The target is a thioredoxin-like fold domain-containing protein from Fibrobacteraceae, with this sequence: MKNIKILMSQCGCNIAFAATVEKIVKESGIEASVSRIDDVVQMLPYNVMTLPALVVDERLVSTGKISEDKIKELIKGEM

The starting binder is an antibody Fv: VH: QITLKESGPTLVKPTQTLTLTCTFSGFSLDTTDDLVSWIRQPPGKALEWLALIESDDYTNNNPSLKSRLTVTKDTSKNQVVLTMTNMDPVDTATYYCARITADDELKYWGQGTLVTVSS VL: DIQMTQSPSSLSTSVGDRVTITCRASQGILNELAWYQQKPGKAPKLLIYEASTLQSGVASRFSGSGSGTDFTFTISSLQPEDVATYFCQQVLSSPRTFGQGTKLEIK

Folding the sequences together gives this model.
């Protein structure tokens, strides 16, 4: 089971990104927990410079807005 | 042309439940990813964020009020509904609904409706 | 919750003057800050988002700057129609808290 964290602000663009990630995970059938993190203190371990960002199994895998195809690739364990 | 309009009672007694409706035109809750927020402003005071409901009914309520707030959508009527239990005179305020999109923060607001809580 | 403190709480100045309003966050909020104008009996109007980005249709005399905890809103040359209350709002973390407001008047 994968652990997916969406590092985000509460601005409209980041909320839309988070909803897209959640939809993709749900539709993919992957066993994953998905959580939204909007607390800068909880973001500190990942040394993030740009929001939104994706963390998969405690690894920062992307920053900034990315395509749905890239999201699918990253959550499925792209190397 | 996007518009939002709040409707509901203007006078509520203490302990009663308030129900406010936000009615939309110019977009459909059924077919868009738009977000709807509720905000209130006591007379002469700061704005207070109440709640947000997303297109998939995910809600994020102000934790100081979360046990009293429920936000729901009725897509068949193109409406978002705020319910707030156990009203108290300190809850007297103008209540606004507002729209958030991926591109535009709170650009579109309703005109607001004043709700007075008094015996 | 992230607290937003505005300064000053009220300001009286002359047409044509430069106006500066500040907003301080109780913790870092990156650039996730908006500025609103509110006239009596009206809903707030968004002027600036992401600390410095001017909303479309908003006059260029309005500007914003800052990041982290300290933010500034400026009107380069005050006009009569700018009489209003101005609010900041942090949009980093839920709940999206507002500053207490700055009431701007003309002498």
């Amino acid at each position: 089971m994968k652990n997916i964290k969406i590092l985000m602000s509460q601005c409209g663009c980041n909320i839309a990104f988070a909803a897209t990630v959640e939809k993709i995970v749900k539709e993919s059938g992957i066993e994953a927990s998905v959580s939204r993190i909007d607390d800068v203190v909880q973001m500190l371990p990942y040394n993030v410079m740009t929001l939104p960002a994706l963390v998969v199994d405690e690894r920062l895998v992307s920053t900034g807005k990315i395509s749905e195809d890239k999201i699918k690739e990253l959550i499925k364990g792209e190397m | 042309q996007i518009t939002l309009k709040e409707s509901g009672p203007t006078l509520v007694k203490p302990t009663q439940t308030l129900t406010l409706t936000c009615t939309f035109s110019g977009f459909s809750l059924d077919t868009t990813d738009d977000l709807v927020s509720w905000i209130r402003q006591p007379p002469g005071k700061a704005l207070e964020w109440l709640a947000l409901i997303e297109s998939d009914d995910y809600t994020n309520n102000n934790p100081s009020l979360k046990s009293r707030l429920t936000v729901t959508k009725d897509t068949s009527k193109n409406q978002v509904v705020l319910t707030m239990t156990n009203m108290d005179p300190v809850d007297t305020a103008t209540y606004y609904c507002a729209r958030i999109t991926a591109d535009d923060e709170l650009k579109y607001w309703g005109q607001g409706t004043l709700v007075t809580v008094s015996s | 919750d992230i607290q937003m403190t505005q300064s000053p709480s009220s300001l009286s100045t002359s047409v044509g003057d430069r106006v500066t309003i500040t907003c301080r966050a109780s913790q870092g909020i990156l650039n996730e800050l908006a500025w609103y104008q509110q006239k009596p009996g009206k809903a707030p109007k968004l002027l600036i988002y992401e600390a410095s980005t001017l909303q479309s249709g908003v006059a260029s005399r309005f500007s914003g700057s800052g990041s982290g905890t300290d933010f500034t809103f400026t009107i380069s040359s005050l006009q009569p129609e700018d009489v209003a209350t101005y609010f900041c709002q942090q949009v980093l973390s839920s709940p999206r808290t507002f500053g207490q407001g700055t009431k701007l008047e003309i002498k």

Residues are numbered sequentially along each chain, not by an antibody scheme. The site includes the target's M8–C11 loop, the helical stretch from G12 to E22, strand residue R36, and a patch formed by D38, D39, V40, M43 and L51. At the start, the heavy chain meets target C11–C13, I15 and R36, while the light chain meets target S9, Q10, D38, V40 and L51. All structures and outcomes here come from computation, and none is measured experimentally.

Q: Would heavy-chain L35M/light-chain V91Y make the starting binder better?

A: Probably, yes. Light-chain Y91, in CDR-L3, keeps valine's backbone hydrogen bond with target Q10 and adds packing against target C11. Heavy-chain M35 rests on target I15, as leucine does, while light-chain R96 stops packing against target Q10. The larger ring may fill space beside the target loop, but neither substitution can take the credit alone. Both are carried forward in the running best.

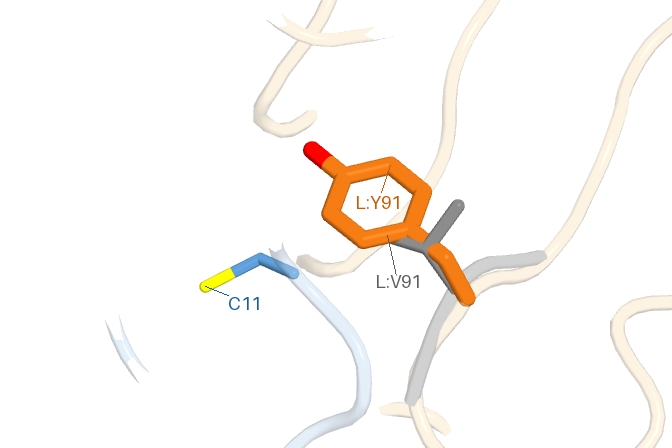
Light-chain V91Y beside target C11, with the old side chain in gray, the new one in orange and the target in blue. The close-ups each come from a single predicted structure, whose polar contacts are dashed; the discussion ignores those that don't recur across predictions.

Q: How does the light-chain R96G design bind the target compared with the running best?

A: It is predicted to bind more weakly. The CDR-L3 arginine donates a hydrogen bond to the backbone of target Q10, whereas glycine makes no lasting contact. Losing that bond, and perhaps loosening the binder's loop, seems to outweigh new packing between heavy-chain L52 and target I15. Arginine stays.

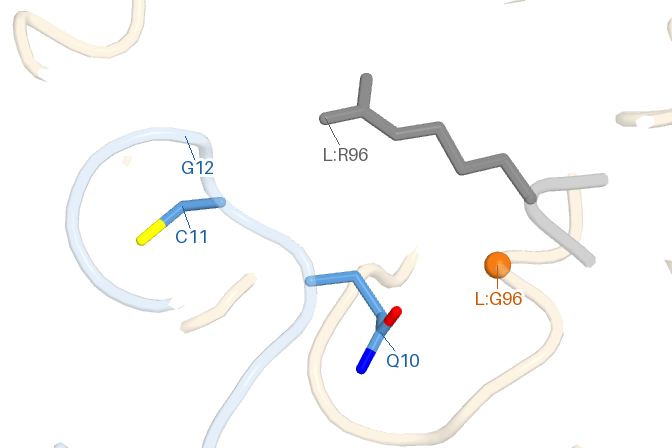
Light-chain R96G with target Q10, C11 and G12.

Q: Where does light-chain L30K/Y91F land relative to the running best?

A: Below it, by prediction. In CDR-L1, light-chain L30 lies against target V40 and L51, and lysine retains only the L51 contact. Light-chain F91 keeps tyrosine's contacts with target Q10 and C11. A charge may suit the nonpolar patch poorly, or the missing hydroxyl may matter. This design cannot separate the two, and neither substitution is kept.

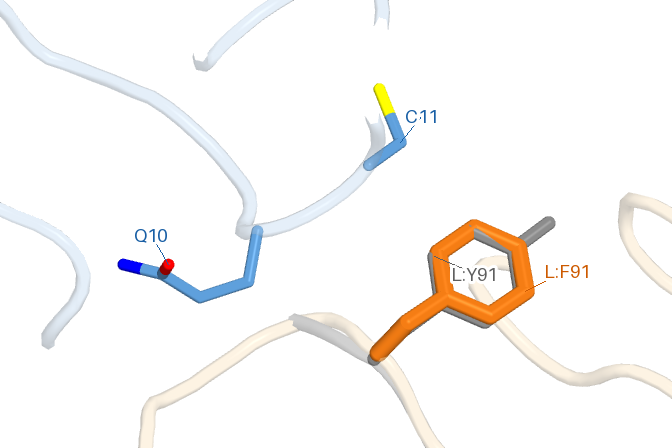
Light-chain Y91F with target Q10 and C11.

Q: Is heavy-chain E54T/light-chain Y91K worse at binding the target than the running best?

A: Yes, it is predicted to be far worse. Heavy-chain E54, in CDR-H2, forms a salt bridge with target R36 and packs against target I15. The short, neutral threonine loses the bridge and only grazes I15. Light-chain K91 still contacts target Q10 and C11, even adding a backbone bond, but light-chain S93 and S94 lose their hydrogen bonds to target D38. These polar losses likely outweigh some new heavy-chain packing on target I15 and A16. The pair is dropped.

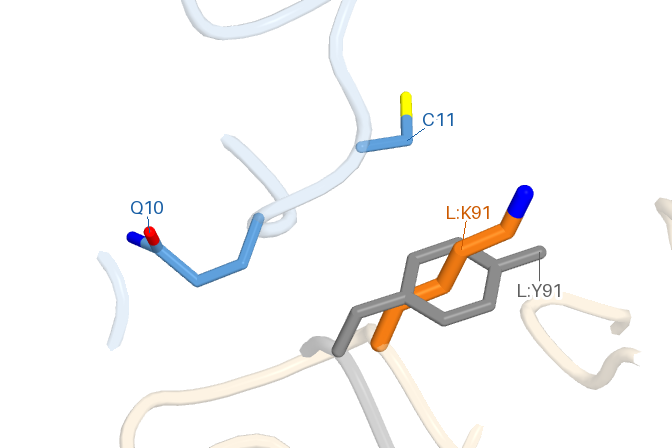
Light-chain Y91K with target Q10 and C11.

Q: If we swap in heavy-chain E54Y/light-chain S93E, does the binder hold onto the target any differently?

A: Yes, its predicted hold is much weaker. Heavy-chain Y54 lies against target I15 and A19 but gives up the salt bridge to R36. Light-chain E93 trades serine's contacts with target D38 for packing and a hydrogen bond at V40, and brings its negative charge close to target D39. Light-chain S94 also loses its bond to target D38. Removing an attraction while adding a repulsion plausibly explains the drop, and neither substitution is kept.

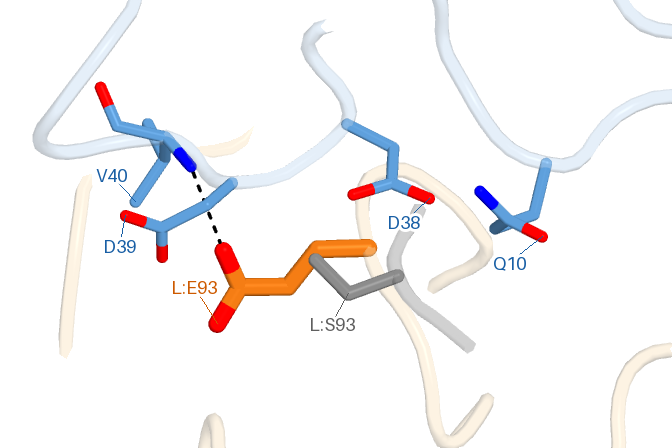
Light-chain S93E with target Q10, D38, D39 and V40.

Q: Would light-chain L30D/L92Y make the binder better?

A: Probably not; it looks worse. Light-chain D30 loses leucine's packing against target V40 and L51, as might be expected of a short, charged group facing nonpolar side chains. Light-chain Y92 preserves the contacts with target S9, Q10 and V40. Among several shifts elsewhere, light-chain S93 loses its bond to the backbone of target D38. The lost packing is a reasonable suspect, though tyrosine may contribute. Both leucines stay.

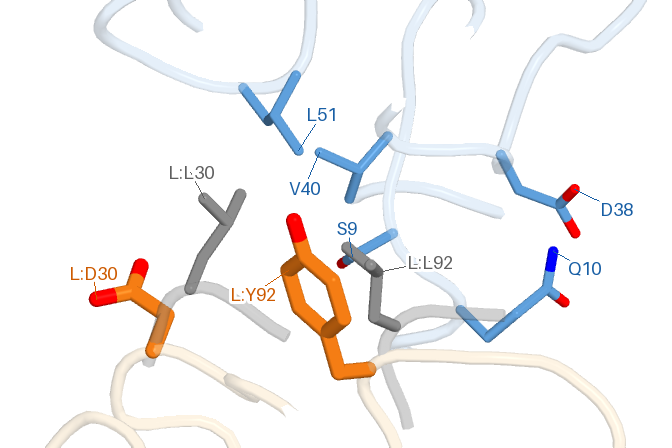
Light-chain L30D/L92Y with target S9, Q10, D38, V40 and L51.

Q: How does the design with light-chain Y91F alone bind compared with the running best?

A: Its computed binding is weaker. Both rings pack against target C11, and both residues share a backbone hydrogen bond with target Q10, so the contacts do not explain the result. Since only the hydroxyl is removed, it appears to be useful, and its loss could also account for the earlier light-chain L30K/Y91F result. Tyrosine stays.

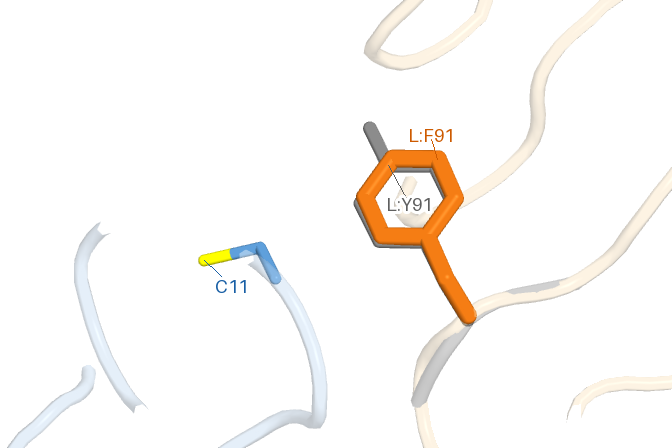
Light-chain Y91F beside target C11.

Q: Where does heavy-chain A102K land relative to the running best?

A: About on par, in the prediction. Alanine and lysine at this CDR-H3 position both merely brush target G12, C13 and A16, although heavy-chain L52 gains packing against target I15. The long, charged side chain seems to be accommodated without finding a partner, and it is not carried forward.

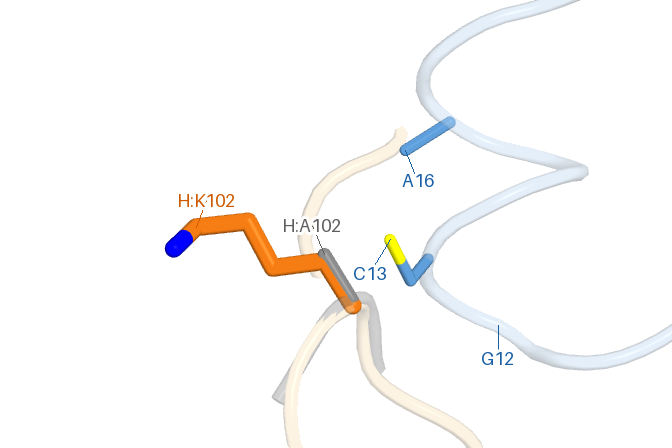
Heavy-chain A102K with target G12, C13 and A16.

Q: Is heavy-chain E54Y alone worse at binding the target than the running best?

A: Yes, it is modelled as worse. Tyrosine spreads over target I15, A16 and A19, but the salt bridge with target R36 disappears, as does the packing of light-chain S93 against target D38. Wider coverage of the helix apparently cannot replace the charge pair, so glutamate stays. The drop is smaller than when light-chain S93E accompanies it, suggesting that S93E has its own cost.

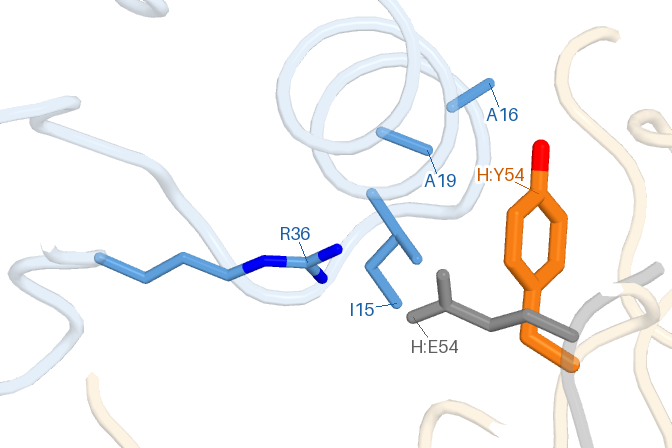
Heavy-chain E54Y with target I15, A16, A19 and R36.

Q: If we swap in light-chain G28Y/S93R, does the binder hold on any differently?

A: Not really; the predicted hold is about the same. Light-chain residue 28 only skims target V40 either way. Light-chain R93 forms salt bridges with target D38 and D39 but gives up serine's hydrogen bond to the D38 backbone. Meanwhile, heavy-chain T32 gains a bond to target T20, and heavy-chain E54 nears the like-charged target E22. Gains and losses may cancel, especially as exposed salt bridges compete with water. The running best is unchanged.

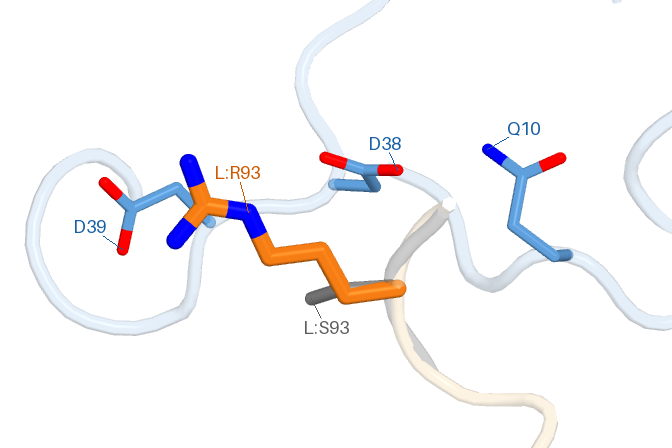
Light-chain S93R with target Q10, D38 and D39.

Q: Would light-chain L92Y/S93H make the binder better?

A: Probably not; it looks far worse. Light-chain Y92 keeps leucine's contacts, while light-chain H93 keeps serine's and adds packing against target D39. Heavy-chain E54 approaches target E22, but that also happens in the previous design without a net penalty, so the contacts leave this large drop unexplained. Two adjacent rings may fit awkwardly in CDR-L3, and neither is adopted.

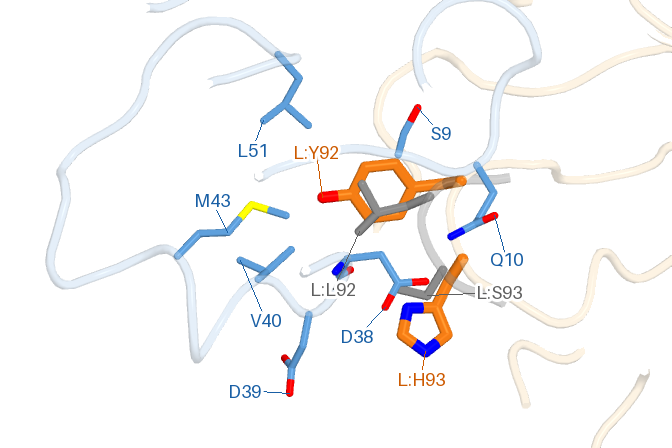
Light-chain L92Y/S93H with target S9, Q10, D38–V40, M43 and L51.

Q: How does heavy-chain M35F/E54F bind compared with the running best?

A: It is expected to bind far more weakly. Heavy-chain F35 still meets target I15, but heavy-chain F54 rests on target A19, losing both the I15 contact and the R36 salt bridge. Light-chain S93 also stops packing against target D38. The broken bridge is again a likely cause, possibly compounded by the bulk of two rings near the helix. The pair is dropped.

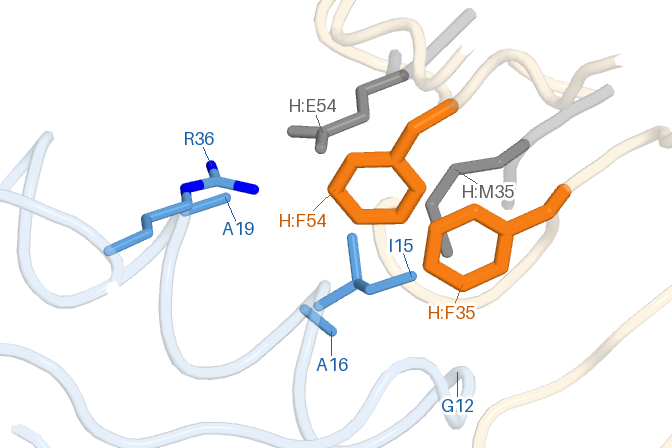
Heavy-chain M35F/E54F with target G12, I15, A16, A19 and R36.

Q: Where does light-chain L92F land relative to the running best?

A: It is predicted to land about level. Phenylalanine keeps leucine's contacts with target S9, Q10 and V40 and also reaches D39, M43 and L51. New hydrogen bonds appear elsewhere, to target C11, C13 and D38. Why the broader contact brings no gain is unclear, though fitting a rigid ring may carry a cost. The substitution is not kept.

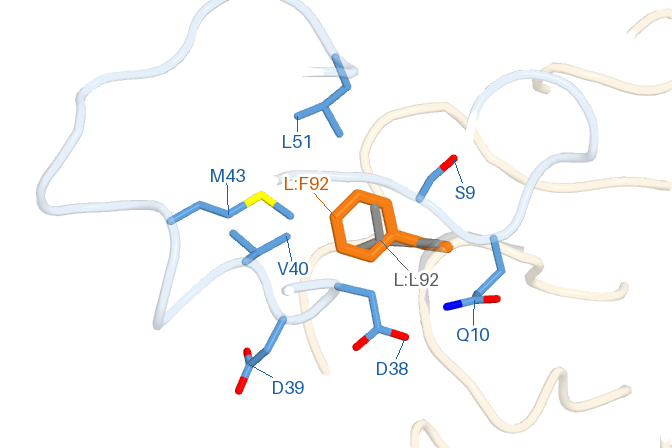
Light-chain L92F with target S9, Q10, D38–V40, M43 and L51.

Q: Is light-chain L92M worse at binding the target than the running best?

A: No, it is predicted to be better. Methionine retains the backbone bond with target Q10 and the packing against S9 and V40, and extends to target D38 and M43. Light-chain Q27 also gains a hydrogen bond to target D39. A flexible, unbranched side chain may follow this surface more comfortably than leucine or a ring. This design becomes the running best.

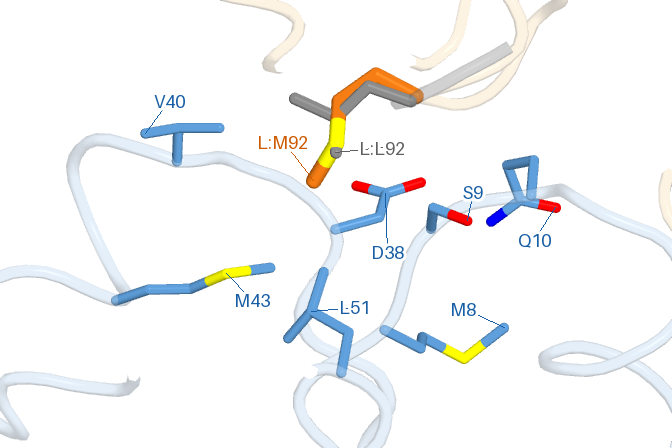
Light-chain L92M with target M8–Q10, D38, V40, M43 and L51.

Q: If we swap in heavy-chain T32E/light-chain M92F, does the binder hold on any differently?

A: Yes, its modelled hold weakens. Heavy-chain E32, in CDR-H1, stays against target A19 and adds a salt bridge to target K23. Light-chain F92 exchanges contact with target D38 for L51. Light-chain Q27 and E32 lose their hydrogen bonds to target D39 and S9, respectively, and light-chain L30 leaves target V40. The earlier single substitutions point to losing methionine as the likely cost, but the new bridge is not tested alone. Neither substitution is kept.

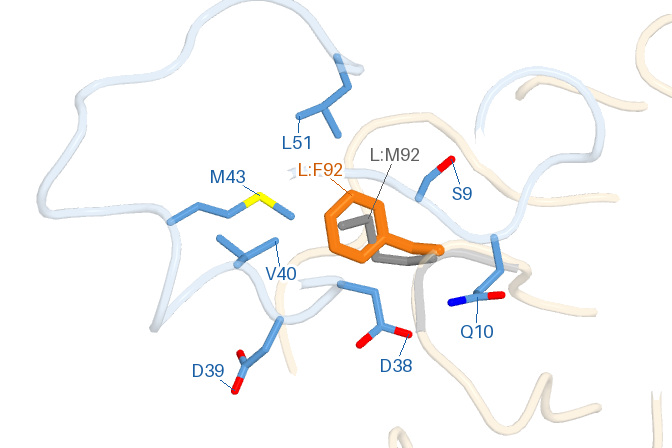
Light-chain M92F with target S9, Q10, D38–V40, M43 and L51.

Q: Would heavy-chain I100Y/light-chain L30I make the binder better?

A: Probably not; it looks unchanged. In CDR-H3, heavy-chain I100 scarcely reaches target G12, whereas tyrosine packs against G12 and I15. Light-chain I30 meets target V40 just as leucine does. Heavy-chain T32 loses its packing against target A19, which may offset the added contact. The running best stands.

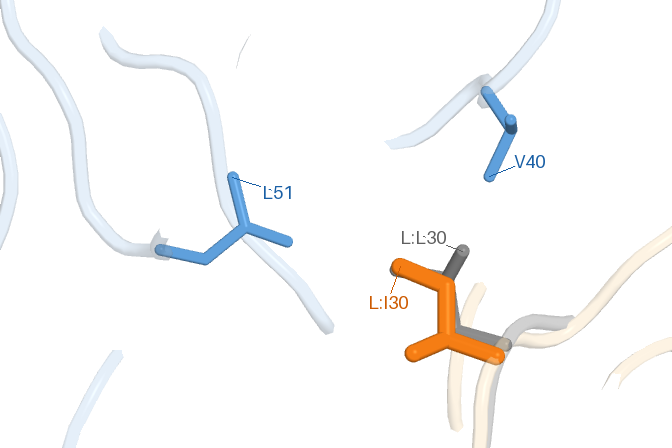
Light-chain L30I with target V40 and L51.

The best design overall carries heavy-chain L35M and light-chain V91Y/L92M. It is predicted to bind far better than the starting binder, and its interface is modelled with confidence. Its sequence is: VH: QITLKESGPTLVKPTQTLTLTCTFSGFSLDTTDDMVSWIRQPPGKALEWLALIESDDYTNNNPSLKSRLTVTKDTSKNQVVLTMTNMDPVDTATYYCARITADDELKYWGQGTLVTVSS VL: DIQMTQSPSSLSTSVGDRVTITCRASQGILNELAWYQQKPGKAPKLLIYEASTLQSGVASRFSGSGSGTDFTFTISSLQPEDVATYFCQQYMSSPRTFGQGTKLEIK

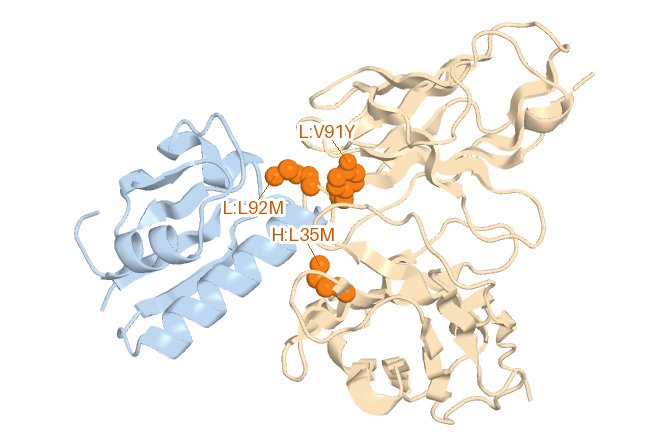
The final complex, with the target in pale blue, the binder in pale orange and the side chains that differ from the start as orange spheres.

Against this target, the predictions favor a CDR-L3 that combines backbone hydrogen bonds with well-fitted side chains. Light-chain 91 prefers tyrosine against target C11, and light-chain 92 prefers flexible methionine against target S9, D38, V40 and M43. Light-chain R96 supplies a bond to the backbone of target Q10, while the small, polar light-chain S93 and S94 engage target D38. A nonpolar leucine or isoleucine appears to suit light-chain 30, beside target V40.

On the heavy chain, the predictions favor glutamate at 54, paired with target R36, since every design replacing it fares worse. Heavy-chain M35 and L52 give target I15 nonpolar cover, though the benefit of methionine is never isolated.

The predictions argue against breaking that salt bridge, removing the light-chain Y91 hydroxyl or R96 side chain, and placing an acid next to target D39. Less certainly, because they are tested only in pairs, a charge at light-chain 30 and tyrosine at light-chain 92 are also disfavored. Extra rings and new salt bridges often add contacts here without improving predicted binding.